Nanobody designs against a BrnT family toxin

The target was a bacterial toxin of the BrnT family. The site spanned its N-terminus, a helix, a long loop rich in acidic residues and adjoining strands.

Target sequence: MLSFAWDDRKAAANLAKHGVGFTEATEAFHDPYGVELIDDRFDYGEDRFIIIAMARNRCLTVAYAESNDAVRLISARPSTRTEQDAYFKAQG

Starting nanobody: EVQLVESGGGLVQAGESLRLSCAASGSSVSILRAGWYRQPPGKQREGVAAINRGDVTNYAESVKGRFAISKANAKNTVYLQMNSLRPEDTAVYYCKVLKELNYYWGQGTQVTVSS

Predicted complex (target, then binder):
């Protein structure tokens, strides 16, 4: 069973910077058409991932890590046009 | 409750192929999104491949061009075709699926690639 975790100070900073709350960002993970990107280009010391997916009424780009059966949110922001194009291309 | 069973692992020589399967049971609802992960000996688990409902795929750079993820919704099964295997692909491979708004993890299958 997947659970979500985050640092509350980072969540507040993310909301202030990007206008996206981490509670809203968790909804992206249940989008069947979410596009998960695996970023292994650097050694982050942990698994690092990005999901581009719909949450409520908008497309978000959410950076996260996975460990111990939990998803740790790192950042969340509205998707760029390029990211939105990648997402909507999958829908035909 | 949904259960995932990985299979298809084993011992192979470098350059050979294996096909992993991850079969979901306990519900007839389709797999919505899925991924494969691996944990090499003494290292942290890492992402390998992902596929969404629309069959959009993404891969780790280390496996791009060699591995292919797919799913068969009628069989509630996710596959990982692993070609041109290398010793560094040695790991326990896990599947993860999104089904009925829940994520599930498999128990893992060992892949060992000898030189």
């Amino acid at each position: 069973m997947l659970s979500f975790a985050w640092d509350d100070r980072k969540a507040a900073a993310n909301l202030a910077k990007h206008g996206v709350g981490f509670t809203e960002a968790t909804e992206a993970f249940h989008d069947p058409y979410g596009v998960e990107l695996i970023d292994d280009r650097f050694d982050y010391g942990e698994d690092r991932f990005i999901i581009i997916a719909m949450a409520r009424n908008r497309c978000l780009t959410v950076a996260y890590a996975e460990s111990n059966d939990a998803v740790r949110l790192i950042s969340a922001r509205p998707s760029t046009r390029t990211e939105q194009d990648a997402y909507f291309k999958a829908q035909g | 409750e949904v259960q995932l069973v990985e299979s298809g692992g084993g011992l192979v020589q470098a350059g050979e192929s294996l096909r992993l399967s991850c079969a979901a049971s306990g519900s007839s609802v389709s797999i919505l999104r899925a991924g494969w992960y691996r944990q090499p000996p003494g290292k942290q688990r890492e992402g390998v491949a992902a596929i969404n409902r629309g069959d959009v795929t993404n891969y780790a750079e280390s496996v791009k061009g060699r591995f292919a993820i797919s799913k068969a919704n009628a069989k509630n099964t996710v596959y990982l075709q692993m070609n041109s295997l290398r010793p560094e692909d040695t790991a326990v491979y896990y599947c993860k699926v999104l089904k009925e708004l829940n994520y599930y993890w498999g128990q893992g299958t060992q892949v060992t690639v000898s030189s």

Residues are numbered sequentially along each chain, not by an antibody scheme, and belong to the nanobody unless marked as the target's. All structures and binding effects were computed, not measured. Each design was built on, and compared with, the best so far (the incumbent).

1. R53→F + K96→R + L101→D. In CDR2, R53 lay against target P32 and Y33; in CDR3, K96 paired with target E36 and E66, and L101 touched target H30. The changes were predicted to boost binding and were carried forward. F53 kept the arginine's contacts, R96 retained the salt bridges while packing against target E66, and D101 hydrogen-bonded to target H30. The added CDR3 contacts may explain the gain.

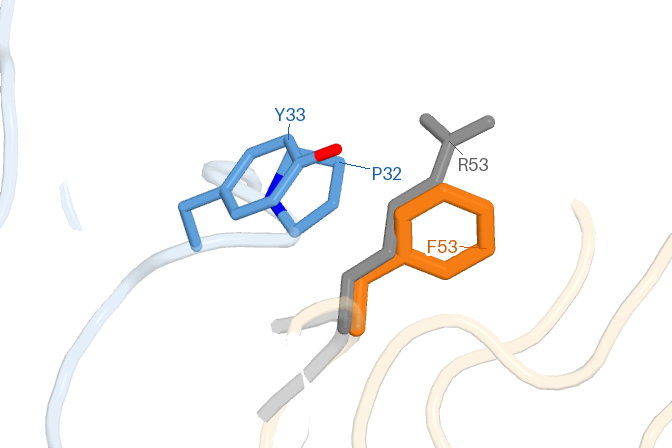
R53→F beside target P32 and Y33, with the old side chain gray, the new one orange and target residues blue. Throughout, dashed lines are the polar contacts of just the one model drawn; only those that persist from model to model count as bonds in the text.

2. R33→F + F53→I + L98→P. R33 (CDR1) bridged to target E36 and hydrogen-bonded to the target backbone at F29 and D31. F53 touched target P32 and Y33, and L98 (CDR3) target H30. Predicted binding diminished sharply, and no reliable complex emerged. Phenylalanine cannot replace arginine's polar bonds, and proline may have distorted CDR3.

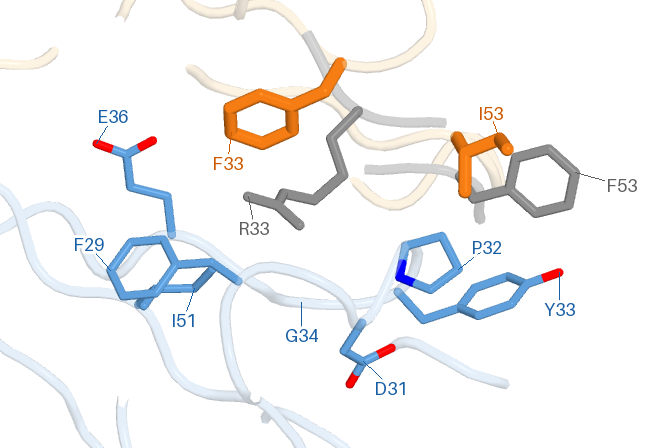
R33→F + F53→I near target F29, D31, P32, Y33 and E36.

3. G54→N + L98→W + D101→L. G54 (CDR2) grazed target Y33 and A90, while L98 and D101 met target H30. This combination was predicted to diminish binding greatly, leaving the nanobody's placement uncertain. Tryptophan may have been too bulky, and leucine could not supply the aspartate's hydrogen bond.

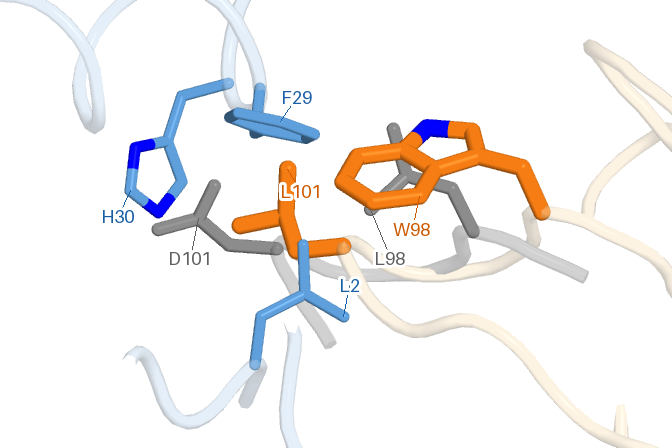
L98→W + D101→L near target L2, F29 and H30.

4. V29→S + L32→F + G54→V. In CDR1, V29 had no persistent contact and L32 touched target P32; G54 only skimmed the target. A predicted boost in binding made this the incumbent. F32 spread across target H30, D31 and P32, and V54 reached target Y33, so fuller coverage of the loop probably helped. S29 made no lasting contact, while framework R45 gained a salt bridge to target D47.

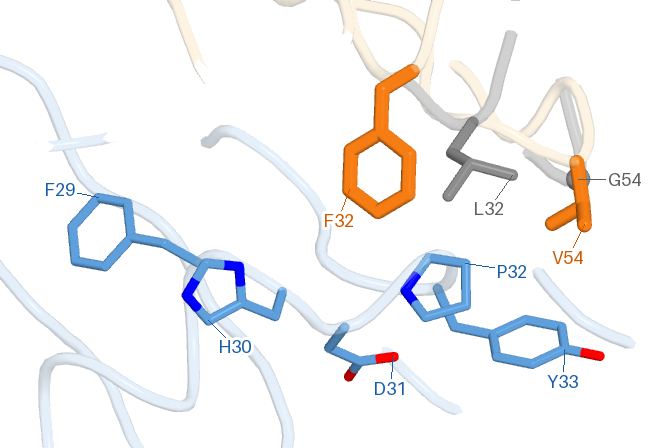
L32→F + G54→V along target F29 to Y33.

5. A50→K + R96→S + Y103→V. A50 (CDR2) sat against target E36. R96 engaged target F49, Y64 and E66, and Y103 (CDR3) touched target L2 and V71 and hydrogen-bonded to target E36 and Y64. Binding was predicted to diminish steeply, with no dependable pose. The smaller side chains probably gave up a salt bridge and packing, while lysine may have crowded position 50.

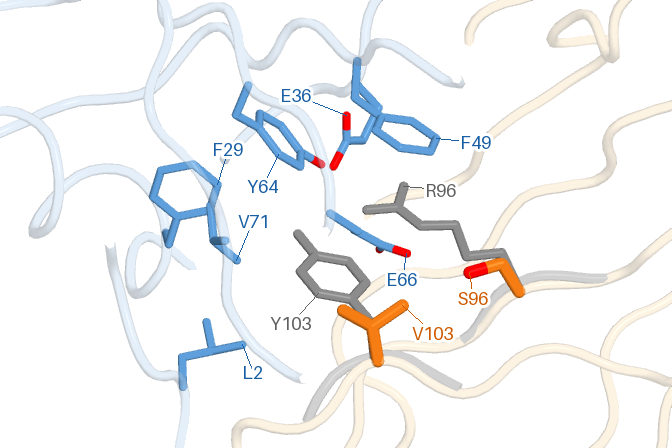
Y103→V + R96→S, overlaid on the earlier pose, near target L2, E36, F49, Y64, E66 and V71.

6. R33→T + F53→Y + N102→S. R33 held target E36 and the nearby backbone, F53 lay on target P32, and N102 (CDR3) brushed target M1 and L2. The changes were predicted to diminish binding. Y53 touched target P32 and Y33, and S102 stayed peripheral. T33 still met target E36 but lacked the salt bridge and backbone bonds, the likeliest cost.

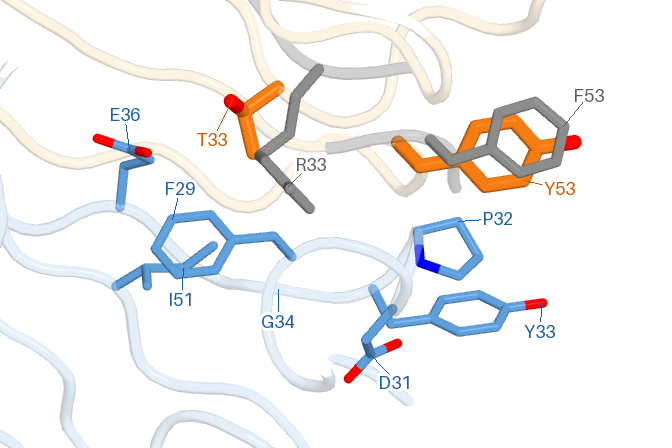
R33→T + F53→Y near target F29, D31, P32, Y33 and E36.

7. V56→I + R96→H + D101→T. V56 (CDR2) touched target A90, R96 bridged to target E66, and D101 lay along target M1 and L2. The model predicted greatly diminished binding. I56 additionally reached target V35, but H96, probably uncharged, offered target E66 a hydrogen bond instead of a salt bridge, and T101 scarcely met the target's N-terminus. Either CDR3 loss could have contributed.

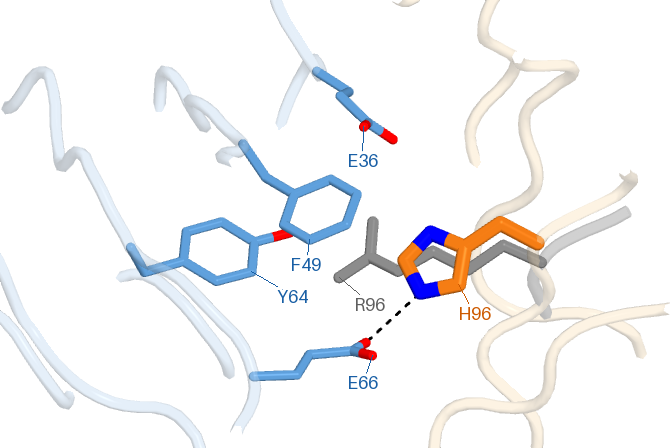
R96→H among target E36, F49, Y64 and E66.

8. N58→D + D101→T + Y103→F. N58 (CDR2) hydrogen-bonded to the backbone of target E36, D101 to that of target L2, and Y103 to target E36 and Y64. Predicted binding was much diminished, and the complex could not be placed confidently. A new negative charge beside the acidic loop may have been unfavorable, though the changes could not be separated.

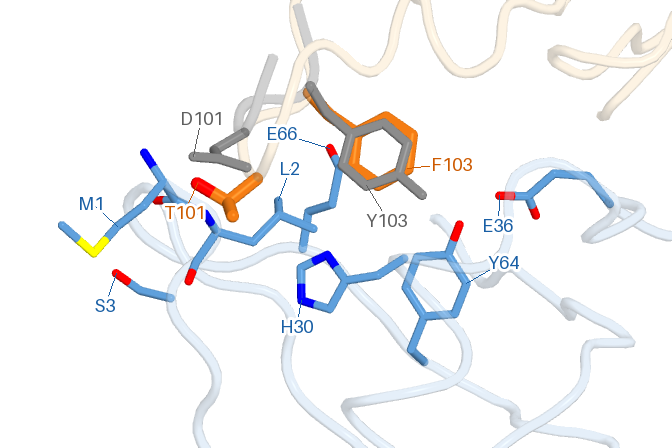
Y103→F + D101→T, overlaid on the earlier pose, near target M1, L2, H30, E36 and Y64.

9. A50→E + N58→G + Y103→R. All the replaced residues contacted target E36, and Y103 also covered target L2 and V71. Together the changes were predicted to diminish binding severely. R103 formed a salt bridge with target E66 but left target V71, G58 lost contact, and E50 put its charge next to target E36. Repulsion and lost contacts plausibly outweighed the new bridge.

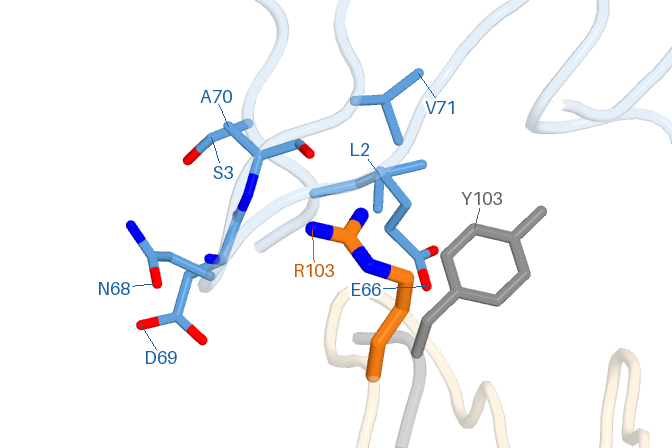
R103 from Y103→R, near target L2, E66, D69, A70 and V71.

10. F32→L + N58→S + D101→G. F32 covered target H30 to P32, N58 bonded to the backbone of target E36, and D101 met target M1 and L2. A large drop in binding was predicted. S58 preserved the backbone bond, but L32 touched only target P32, and G101 traded the target's N-terminus for a backbone bond to target H30. Those losses seemed the likelier causes.

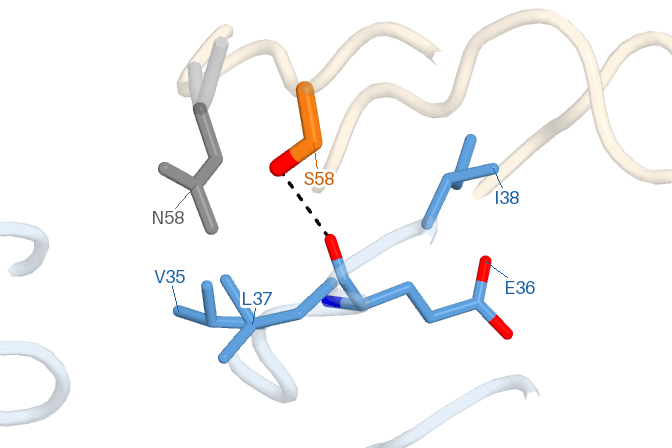
N58→S beside target V35, E36, L37 and I38.

11. R33→L + V56→L + N102→D. R33 was bonded to target F29, D31 and E36, V56 rested on target A90, and N102 was marginal. Binding was predicted to diminish markedly. L56 added target V35 and D102 remained marginal. L33 packed against target I51, but nonpolar contact apparently could not replace the arginine's polar bonds.

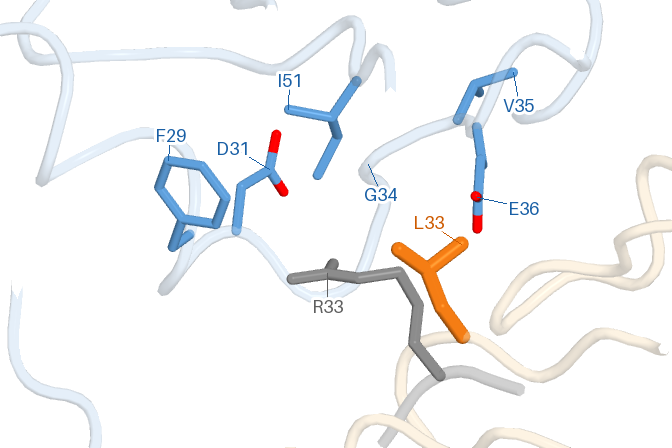
R33→L near target F29, D31, E36 and I51.

12. N58→S + Y59→R + Y103→F. N58 bonded to the backbone of target E36, Y59 (CDR2) grazed target I38, and Y103 hydrogen-bonded to target E36 and Y64. This design was predicted to boost binding and became the incumbent. S58 kept the backbone bond, R59 stayed peripheral, and F103 still covered target L2 and V71. Removing the hydroxyl may have freed its partners: R33 left the target backbone to bond with target Y64, and framework Y37 bonded with target E36. D101 also regained target H30. N58→S and Y103→F had appeared in designs 10 and 8, so their effects evidently depended on the accompanying changes.

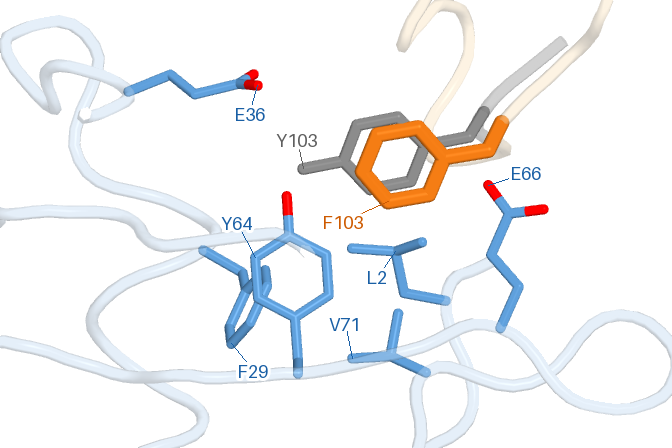
Y103→F among target L2, E36, Y64, E66 and V71.

13. S58→N + R59→Y + D101→L. S58 bonded to the backbone of target E36, R59 skimmed target I38, and D101 bonded to target M1, L2 and H30. The changes diminished predicted binding. N58 made only glancing contacts, as did Y59, and L101 stayed at the target's N-terminus without bonding to target H30. The new bonds of R33 and Y37 also vanished, suggesting that F103 alone did not secure them.

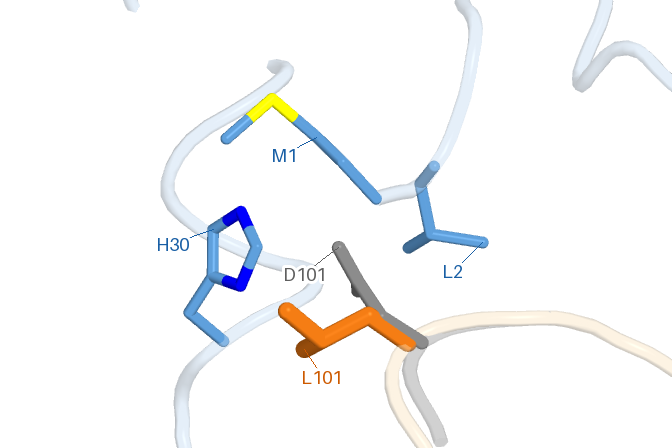
D101→L beside target M1, L2 and H30.

14. F32→L + R96→K + D101→A. F32 spanned target H30 to P32, R96 met target F49 and E66, and D101 held target M1, L2 and H30. Binding was predicted to diminish greatly. The pose shifted: L32 kept only target P32, K96 kept the salt bridge but lost target F49, and A101 just brushed target H30. Reduced contact at these positions probably let the nanobody slide.

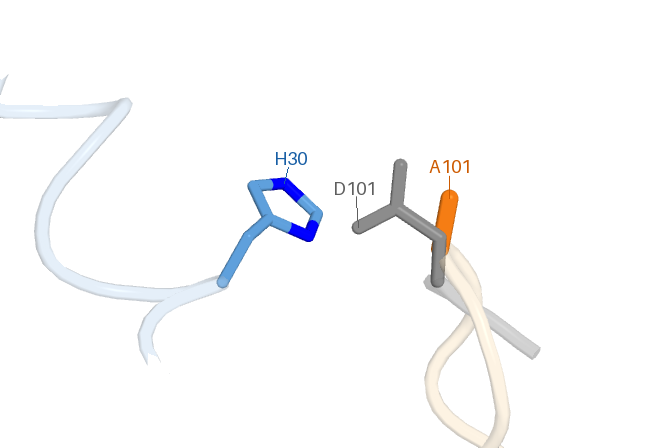
D101→A near target H30, with the old nanobody overlaid on the new pose.

15. F32→V + R33→N + V56→D. F32 covered target H30 to P32, R33 engaged target E36, I51 and Y64, and V56 touched target A90. Modelled binding fell heavily, without a trustworthy complex. The shorter CDR1 side chains probably sacrificed packing and the salt bridge, while aspartate brought charge to a nonpolar contact.

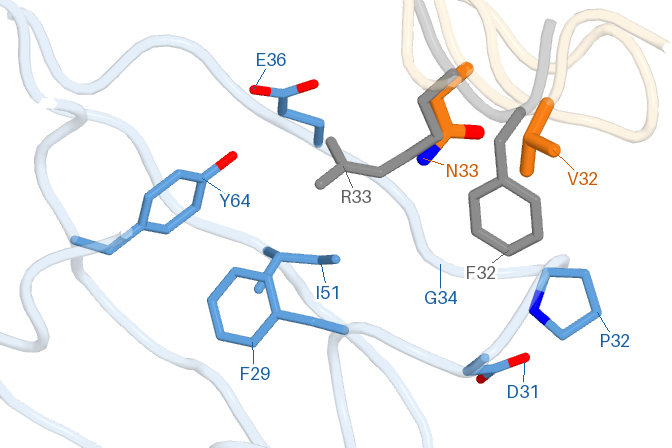
R33→N + F32→V near target D31, P32, E36, I51 and Y64.

16. F32→L + R96→K + D101→L. These residues had the contacts described for design 14. The changes were predicted to diminish binding substantially. The pose again shifted, with L32 and K96 making the same reduced contacts and L101 resting on target H30. Since design 13 carried L101 at a smaller cost, F32 and R96 probably mattered together, although positions 58 and 59 also differed.

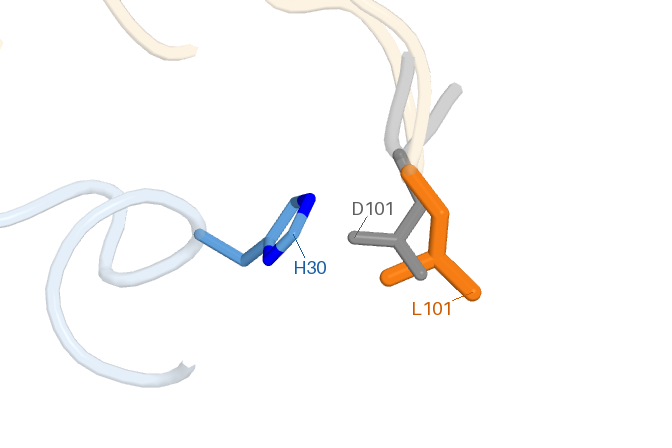
D101→L near target H30, with the old nanobody overlaid on the new pose.

17. F53→Y + S58→A + R96→Y. F53 lay on target P32, S58 bonded to the backbone of target E36, and R96 met target F49 and E66. Strongly diminished binding was predicted, with no settled pose. Alanine lacks serine's hydroxyl and tyrosine lacks arginine's charge, either of which could have mattered.

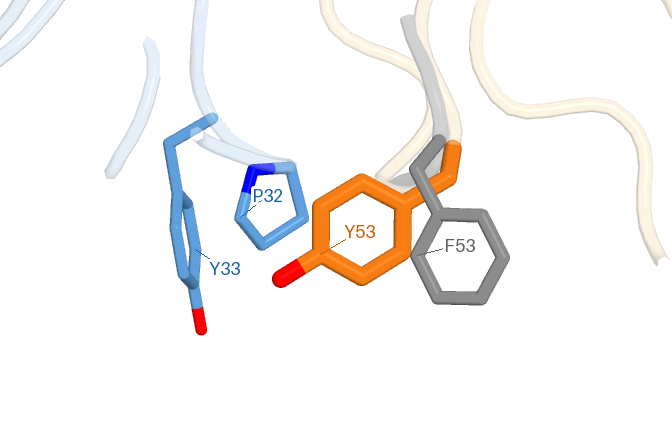
F53→Y, overlaid on the earlier pose, beside target P32 and Y33.

18. F32→Y + R96→Q + D101→A. F32 lay along target H30 to P32, R96 paired with target E66, and D101 held target M1, L2 and H30. Predicted binding diminished drastically, and no arrangement was convincing. Removing both CDR3 charges offered a plausible explanation; the effect of the added hydroxyl at 32 remained unknown.

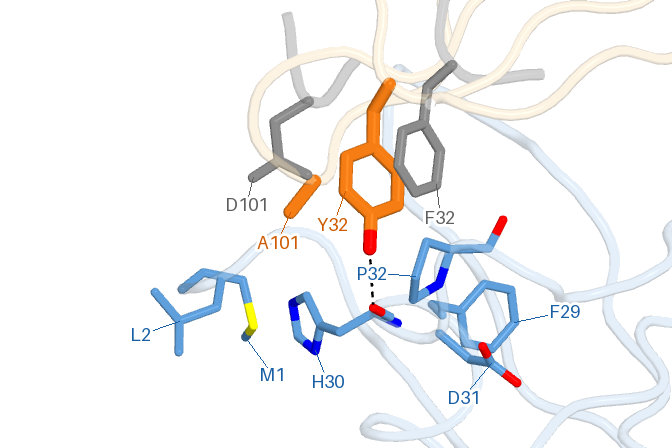
F32→Y + D101→A near target M1, L2, H30, D31 and P32.

19. N52→T + R96→S + L98→Q. N52 (CDR2) hydrogen-bonded to the backbone of target Y33 and G34, R96 met target F49 and E66, and L98 touched target L2. The set was predicted to diminish binding considerably and gave no reliable pose. Serine could not form the salt bridge, and the other changes may have disturbed backbone bonding and nonpolar packing.

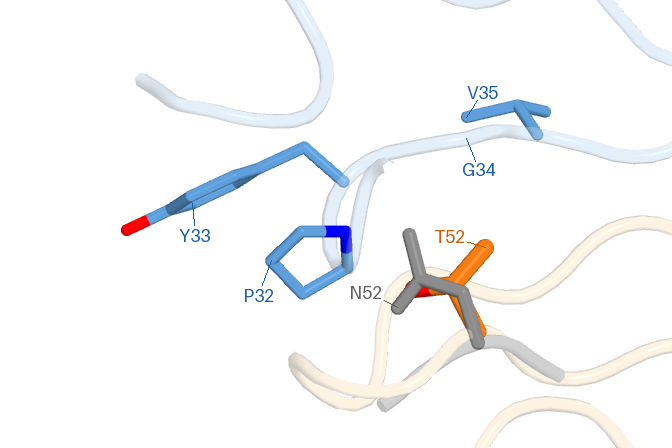
N52→T, overlaid on the earlier pose, beside target P32 to V35.

Design 12 was the best overall, combining the changes of designs 1, 4 and 12. It had a confidently modelled interface and was predicted to bind far better than the starting nanobody.

Final sequence: EVQLVESGGGLVQAGESLRLSCAASGSSSSIFRAGWYRQPPGKQREGVAAINFVDVTSRAESVKGRFAISKANAKNTVYLQMNSLRPEDTAVYYCRVLKEDNFYWGQGTQVTVSS

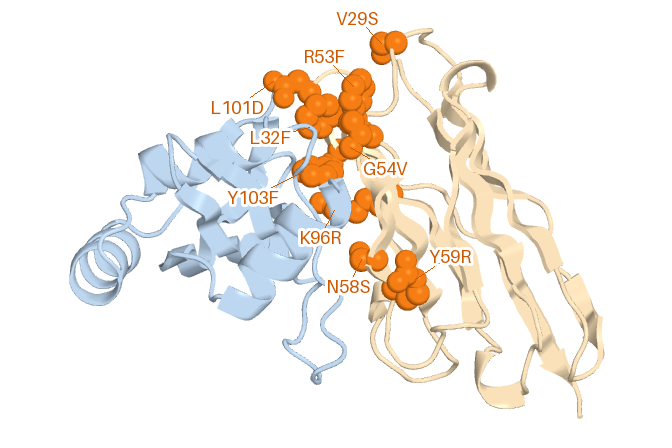
The final complex, with the target pale blue, the nanobody pale orange and side chains differing from the start as orange spheres.

Although no change was tested alone, the predictions favored arginines at 33 and 96, facing target E36 and E66, and aspartate at 101, bonding to the target's N-terminus and H30. They favored nonpolar cover from F32, F53 and V54 along target H30 to Y33, V56 on target A90, and L98 and F103 around target L2. N52 and S58 supplied small polar groups for the target loop's backbone, while framework Y37 and R45 met target E36 and D47. The predictions disfavored designs that removed either key arginine, shrank F32, replaced D101 or L98, put a long charged residue at 50, or added acidic side chains near the target's acidic loop.